The target was an MTH1187 family thiamine-binding protein from Methanosarcinales, or possibly one domain of it.

Target sequence: MANNIITAEIQIAVLGEDNDSLSGYISSAVKALEKMNIQYQVTPMGTAIQADSIDKILDACKTAHQAILDLGVNRILTNITIDHRIKGSKEMNDKVQSVLSKL

The site consisted of a β-strand, R75 to H84, and the neighboring helix face, I54 to L69. The binder was a 91-residue minibinder.

Starting sequence: HRNRPIFLQIRLRLVDGKLLPNIRIESDAGGAVSEEFADFRREMKSRFRYLRSDLRDGKRLTLSFREPITEDELDAFLRALRRFIDALERD

The two are predicted to dock like this:
């Protein structure tokens, strides 16, 4: 059975706050992702996230967003981009032909 | 029958304690998913009064909330989105 690999990027900006506070906000979001045992990587453009279901991706993004809200910020912009590859049925002939062509 | 990527972009902005979402959903499957996209658009327009929507080529759907929504409304939207994604995965 093939596992779906879903990748996402979450970018969170806190508006109307001191720039010195930005790393604290991002650290709180990353700590929340760590507790979920989700695969993530912090980059200069945002935080990349990988999981095997859309539910996990959406839950992770909401959790990271909420972790920053819980710090009492007034204005937040969260941008989430998800590359969801949906594996539909391949026709059986296509799979059989692939195997047969290698014999 | 479908082995097509779905591109999904969700922008959430906090306005006066409420969320203002903008969502883009796109597939390169063309006609294979156009009915599902049209059905989802129709469902979203019926459930959210201040929703502007645009569906192009049966596979590029933009949903823009013109008024902020609550956390409960976001949860309802996310549940509907999950069902839509699940429908696209079934053969």
């Amino acid at each position: 059975m093939a596992n779906n690999i879903i990748t996402a990027e979450i970018q969170i900006a806190v508006l109307g706050e001191d720039n010195d506070s930005l790393s604290g906000y991002i650290s709180s979001a990353v700590k929340a992702l760590e507790k979920m045992n989700i695969q993530y990587q912090v980059t200069p453009m945002g935080t990349a996230i990988q999981a095997d279901s859309i539910d996990k991706i959406l839950d992770a993004c909401k959790t990271a967003h909420q972790a920053i809200l819980d710090l009492g910020v007034n204005r937040i912009l969260t941008n989430i981009t998800i590359d969801h590859r949906i594996k539909g049925s391949k026709e059986m002939n296509d799979k059989v032909q692939s195997v047969l062509s290698k014999l | 029958h479908r082995n097509r990527p779905i591109f999904l972009q969700i922008r959430l902005r906090l306005v006066d304690g409420k969320l203002l979402p903008n969502i883009r959903i796109e597939s390169d499957a063309g006609g294979a998913v156009s009915e599902e996209f049209a059905d989802f658009r129709r469902e979203m327009k019926s459930r959210f009064r201040y929703l502007r929507s645009d569906l192009r080529d049966g596979k590029r759907l933009t949903l823009s909330f013109r008024e902020p929504i609550t956390e409960d409304e976001l949860d309802a939207f996310l549940r509907a989105l999950r069902r839509f994604i699940d429908a696209l995965e079934r053969d």

The binder's first strand paired with the target strand through backbone hydrogen bonds from I6, L8, I10, L12 and L14. Its second helix lay against the target helix, with salt bridges from D75 to target K62 and from R82 to target D55 and D59. These structures and the binding effects below, however plausible, were computed and never measured. Each variant was made by editing the best binder so far, called the reference, and was compared with it.

For the N3→D variant, the predicted affinity held steady. This loop residue had only grazed target I86, and aspartate grazed target R85, I86 and K87. The new negative charge found no salt bridge with either basic residue, and the starting design remained the reference.

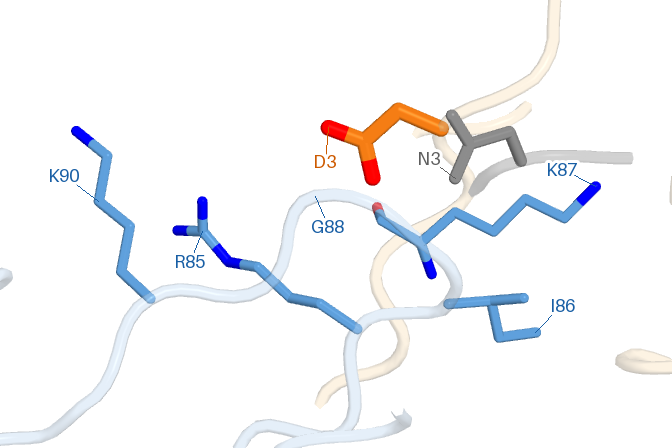
N3→D near target R85, I86 and K87, with the old side chain in gray, the new one in orange and target residues in blue. The close-ups each come from a single predicted structure, whose polar contacts are dashed; a bond that most other predictions lack is treated as absent in the text.

My guess from the modelling was that R2→L + E71→R weakened binding. R2, in a loop, had no lasting contact, while E71, on the second helix, lightly touched target K62, Q66 and L69. The variant could not be placed reliably. An arginine near target K62 may have been repelled, but neither edit was tried alone.

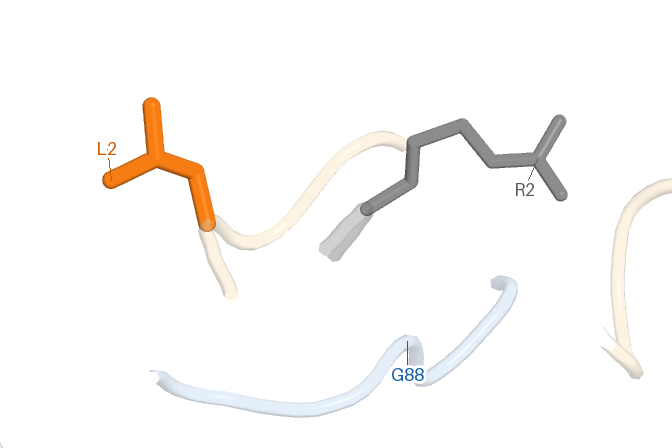
R2→L near target G88, with the variant laid onto the earlier design's pose.

Taken as a pair, R2→Q + E89→L appeared to disfavor predicted binding strongly, and no dependable binding geometry emerged. E89, on the second helix, had hydrogen-bonded to target H84, which a leucine side chain cannot do. That loss was a plausible cause, although both unfavorable pairs had also removed R2, so its part stayed unresolved.

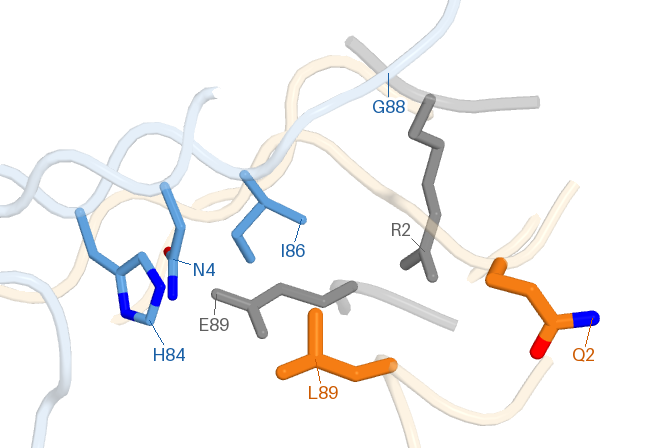
R2→Q + E89→L, with target N4, H84, I86 and G88.

On the prediction, L8→I made binding much stronger. Both residues, in the first strand, paired with the backbone of target I82 and packed against that residue, so the local contacts did not explain the gain. Elsewhere, binder L78 came to rest against target K62. Isoleucine's β-branched shape generally suits strands and may have helped in this background. The variant became the reference.

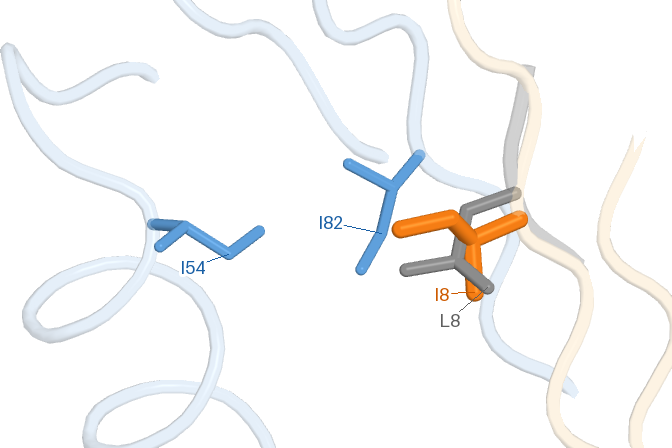
L8→I beside target I54 and I82.

With Q9→L, the binder was expected to hold the target about as before. This strand glutamine only brushed target I80 and T81 in the reference. Leucine packed against target T81, but binder L78 lost its contact with target K62. The added hydrophobic surface brought no net benefit and was not kept.

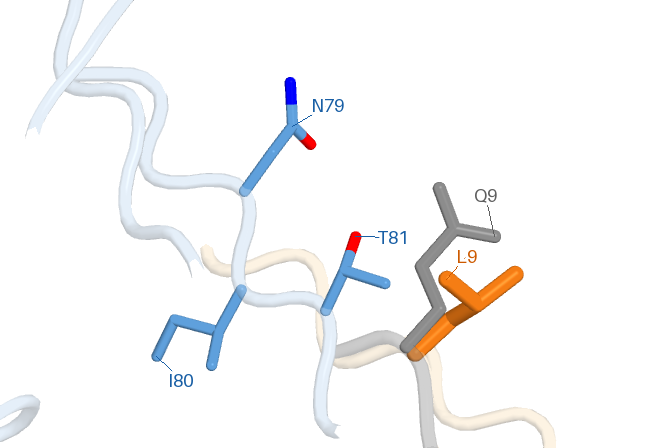
Q9→L beside target N79, I80 and T81.

For the I10→T variant, the computed affinity declined sharply. I10, in the middle of the paired strand, had made both backbone hydrogen bonding and packing contact with target I80. With threonine, the binder's placement became uncertain. Threonine is also β-branched, so the position probably needed isoleucine's hydrophobic bulk as well as a shape suited to strands.

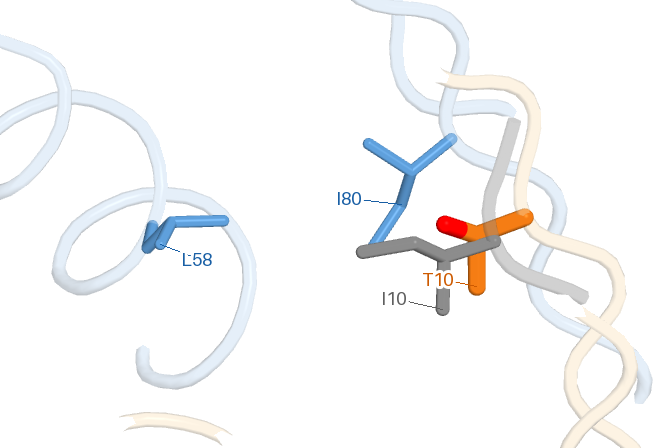
I10→T near target L58 and I80, with the variant laid onto the earlier design's pose.

My reading of the prediction was that N3→Q left binding essentially unchanged. Asparagine had skimmed target K87, and the longer amide skimmed target I86 and S89 instead, again without a firm hold. Binder R13 also stopped packing against target L77. The reference stood.

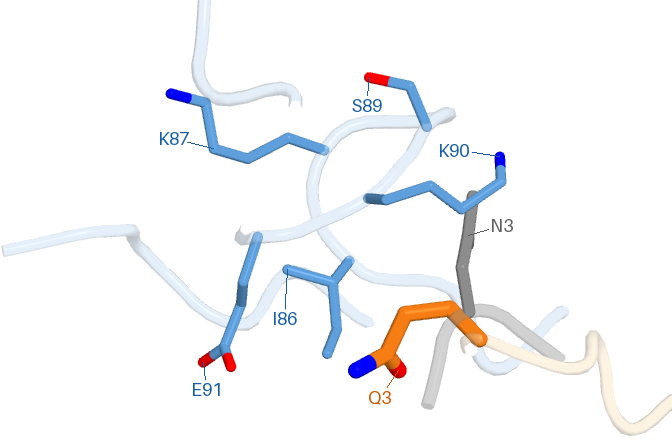
N3→Q near target I86, K87 and S89.

Taken on its own, L14→S appeared to favor binding in the model. At the end of the first strand, leucine had packed against target L69 and I76. Serine gave up the I76 packing but kept the backbone bond to that residue and the L69 contact, and added a hydrogen bond to target H65. Binder L12 also gained packing against target C61. A small hydroxyl side chain probably suited the nearby histidine, and the edit was carried forward.

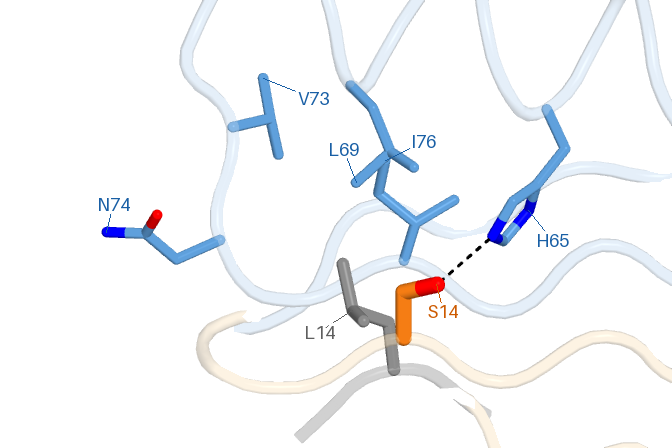
L14→S among target H65, L69 and I76.

As predicted, binding was weaker after L78→R. This second-helix leucine had lain in marginal contact with target L58 and K62. Arginine packed against target L58 and formed salt bridges with target D55 and D59, while binder R11 gained a hydrogen bond to target N79. However, L12 lost target C61, D16 lost its backbone bond to target N74, and D75 lost its salt bridge to target K62. The new charge pairs seemed to cost more than they returned, and the edit was dropped.

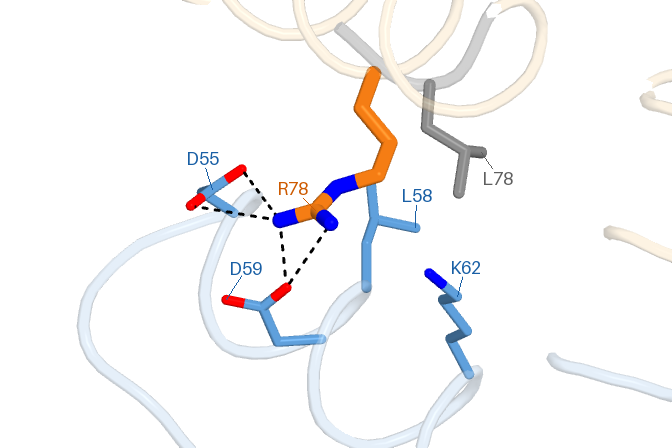
L78→R facing target D55, L58, D59 and K62.

With H1→N, the binder was predicted to bind much as before. Neither residue at the N-terminus held a stable contact with the target. Binder N3 lost its packing against target K87 at no evident cost, and the reference was unchanged.

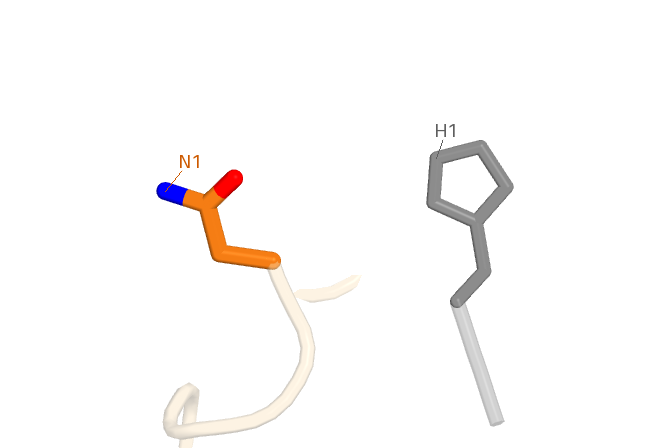
H1→N, with the old binder laid onto the new pose and no target residue close enough to draw.

For the I8→L variant, the modelled affinity held steady. Leucine kept the backbone bond and packing with target I82, while binder N3 and R13 lost their packing against target K87 and L77, respectively. Reversing the earlier edit thus did not undo its large gain. Isoleucine's advantage apparently depended on context, perhaps fading once S14 was present. I8 stayed in the reference.

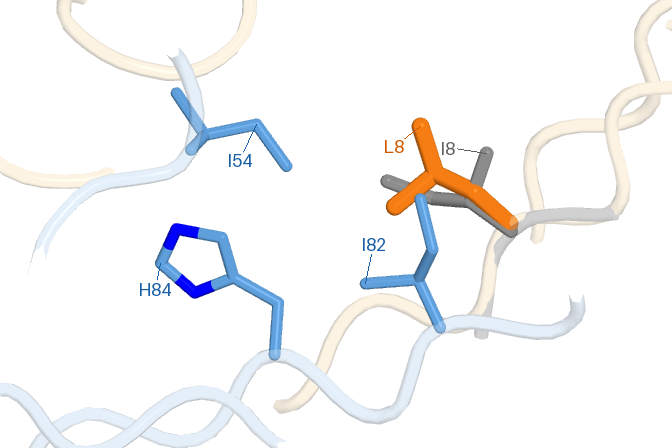
I8→L beside target I54, I82 and H84.

My guess from the computation was that R82→K left binding about the same. Lysine preserved this helix position's packing and salt bridge with target D55 and added packing against target I54. Either long, positive side chain seemed adequate, and R82 was retained.

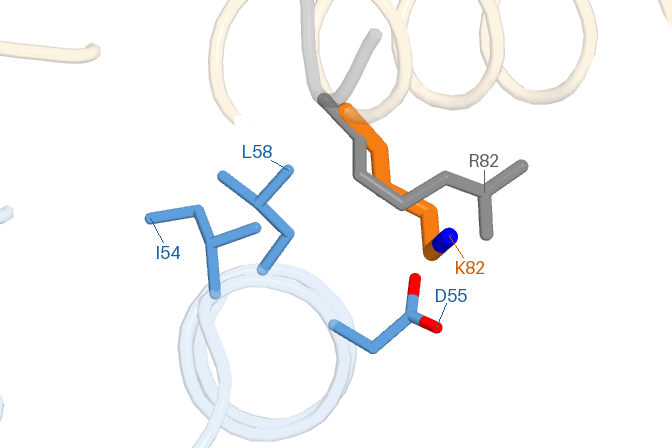
R82→K facing target I54, D55 and L58.

Taken together, R4→I + I85→V appeared to favor predicted binding. Loop position 4 only grazed target H84, before and after. On the second helix, I85 had packed against target H84, whereas the smaller valine met both target I54 and H84. Binder E71 also gained packing against target K62. The helix may have seated better, but neither edit was isolated, and both entered the reference.

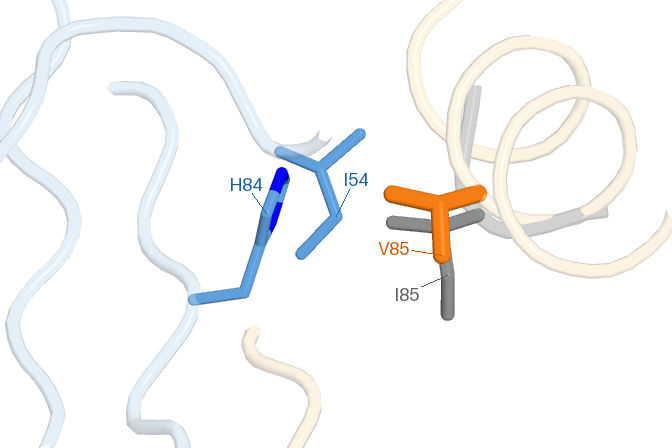
I85→V beside target I54 and H84.

On the prediction, Q9→D + D16→R made binding weaker. Strand position 9 remained in faint contact with target I80 and T81, now also N79, and loop position 16 kept its backbone bond to target N74. These nearly unchanged contacts did not explain the decline.

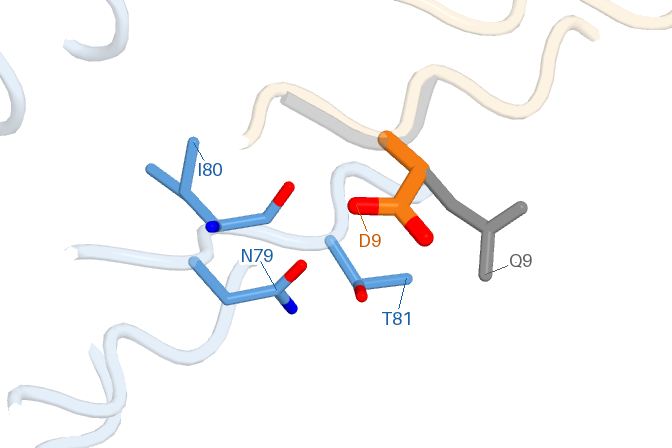
Q9→D beside target N79, I80 and T81.

With H1→N + D86→R, the binder was expected to bind about as avidly as the reference. Position 1 still had no lasting contact. On the second helix, D86 had just reached target I54, and arginine formed a salt bridge with target D55. Binder R82 already paired with that aspartate, so the addition may have been redundant. Neither edit was kept.

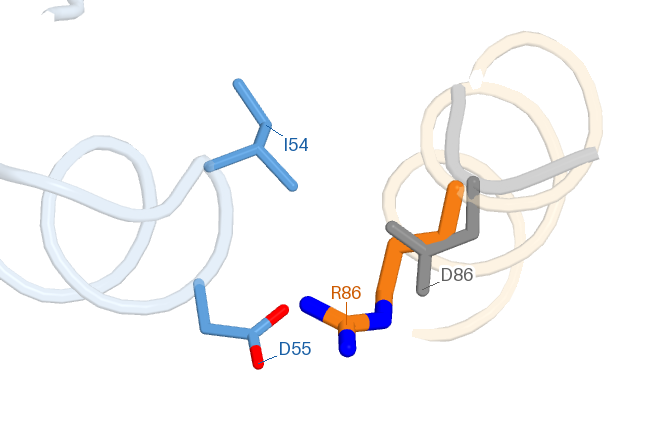
D86→R near target I54 and D55.

For the R82→Q + V85→T variant, the predicted affinity fell steeply. Glutamine still packed against target I54 and D55 but lost the salt bridge. Threonine, close to valine in shape but polar, kept target H84 and lost target I54. Elsewhere, L78 gained packing against target L58 and R13 lost it against target L77. The missing charge, the reduced hydrophobic contact or both could have been responsible.

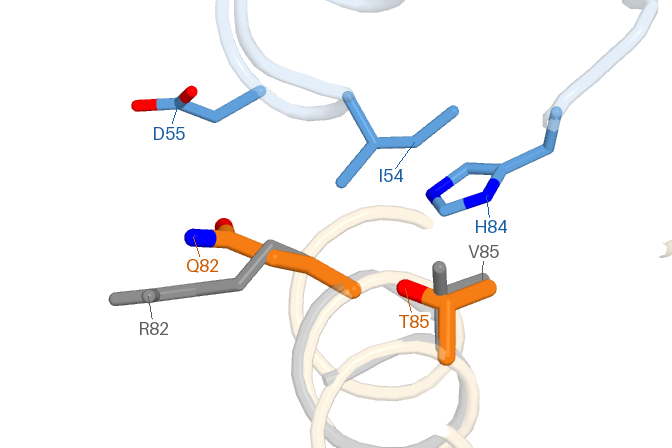
R82→Q + V85→T facing target I54, D55 and H84.

My reading of the model was that D16→R weakened binding. The backbone bond to target N74 survived, and binder V15 even gained packing against target R75, so the contacts offered no explanation. Reversing the charge may have unsettled the loop or been unfavorable near target R75. This edit could account for the earlier decline with Q9→D, whose own effect remained unknown.

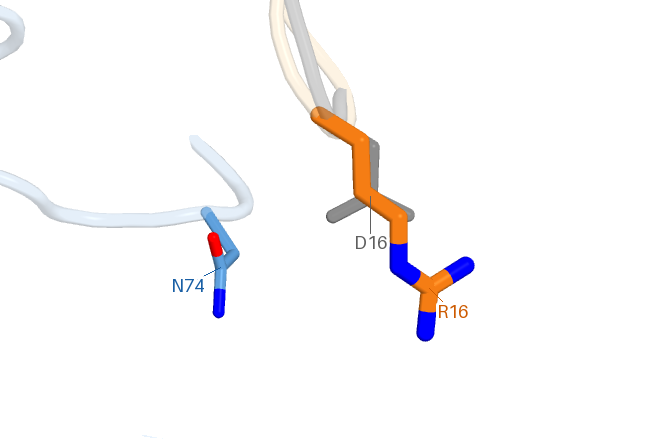
D16→R beside target N74.

Taken on its own in the newer reference, H1→N again appeared neutral for predicted binding. Neither residue engaged the target steadily, no other contact changed, and H1 stayed.

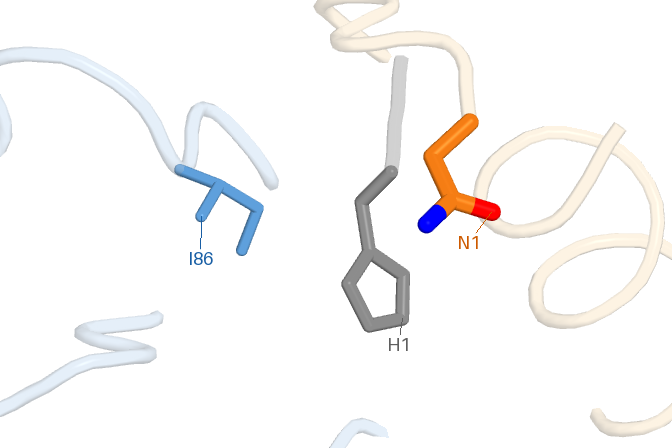
H1→N, with target I86.

On the prediction, D86→R alone made binding no different. Arginine again replaced a glancing contact with target I54 by a salt bridge to target D55. This supported the idea that an extra partner for that aspartate added little, and the edit was not adopted.

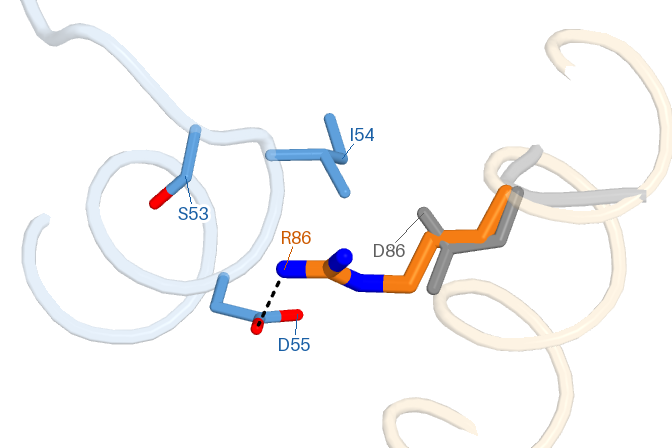
D86→R near target S53, I54 and D55.

The best design overall carried R4→I + L8→I + L14→S + I85→V. It was predicted to bind far better than the start, with a confidently modelled interface.

Final sequence: HRNIPIFIQIRLRSVDGKLLPNIRIESDAGGAVSEEFADFRREMKSRFRYLRSDLRDGKRLTLSFREPITEDELDAFLRALRRFVDALERD

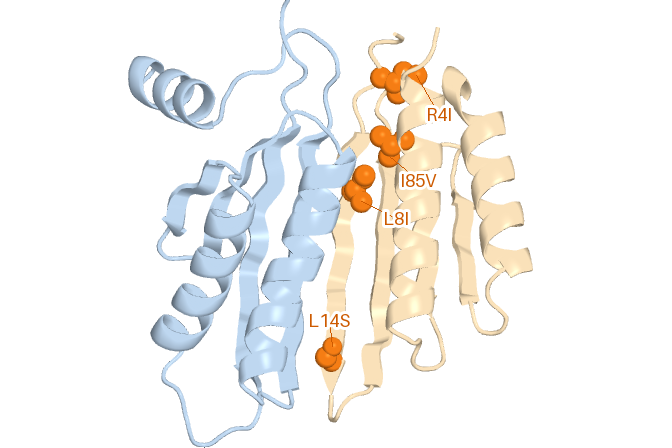
The whole final complex, with the target in pale blue, the binder in pale orange and side chains that differ from the start as orange spheres.

The predictions favored a binder whose positions 6, 8, 10, 12, 14 and 16 paired backbone to backbone with target H84, I82, I80, T78, I76 and N74. Along that stretch they favored hydrophobic side chains in the middle: isoleucine at 10, and isoleucine at 8, where leucine served about as well once S14 was present. At 14 they favored serine, within hydrogen-bonding reach of target H65, and at 16 aspartate over arginine. Binder R11 and R13 lay against target L77, though neither was varied.

On the second helix, the favored design set acidic E71 and D75 against target K62, L81 against target L58, and arginine at 82 against target D55, with lysine a comparable option. Nonpolar V85 met target I54 and H84, and E89 hydrogen-bonded to that histidine. The edits tried alone at 1, 3, 9 and 86 brought no clear gain. The predictions disfavored threonine at 10 and arginine at 16 or 78, despite the new salt bridges from 78. On the less certain evidence of paired edits, they also argued against replacing R2 or E89, reversing the charge at 71, neutralizing 82 or making 85 polar.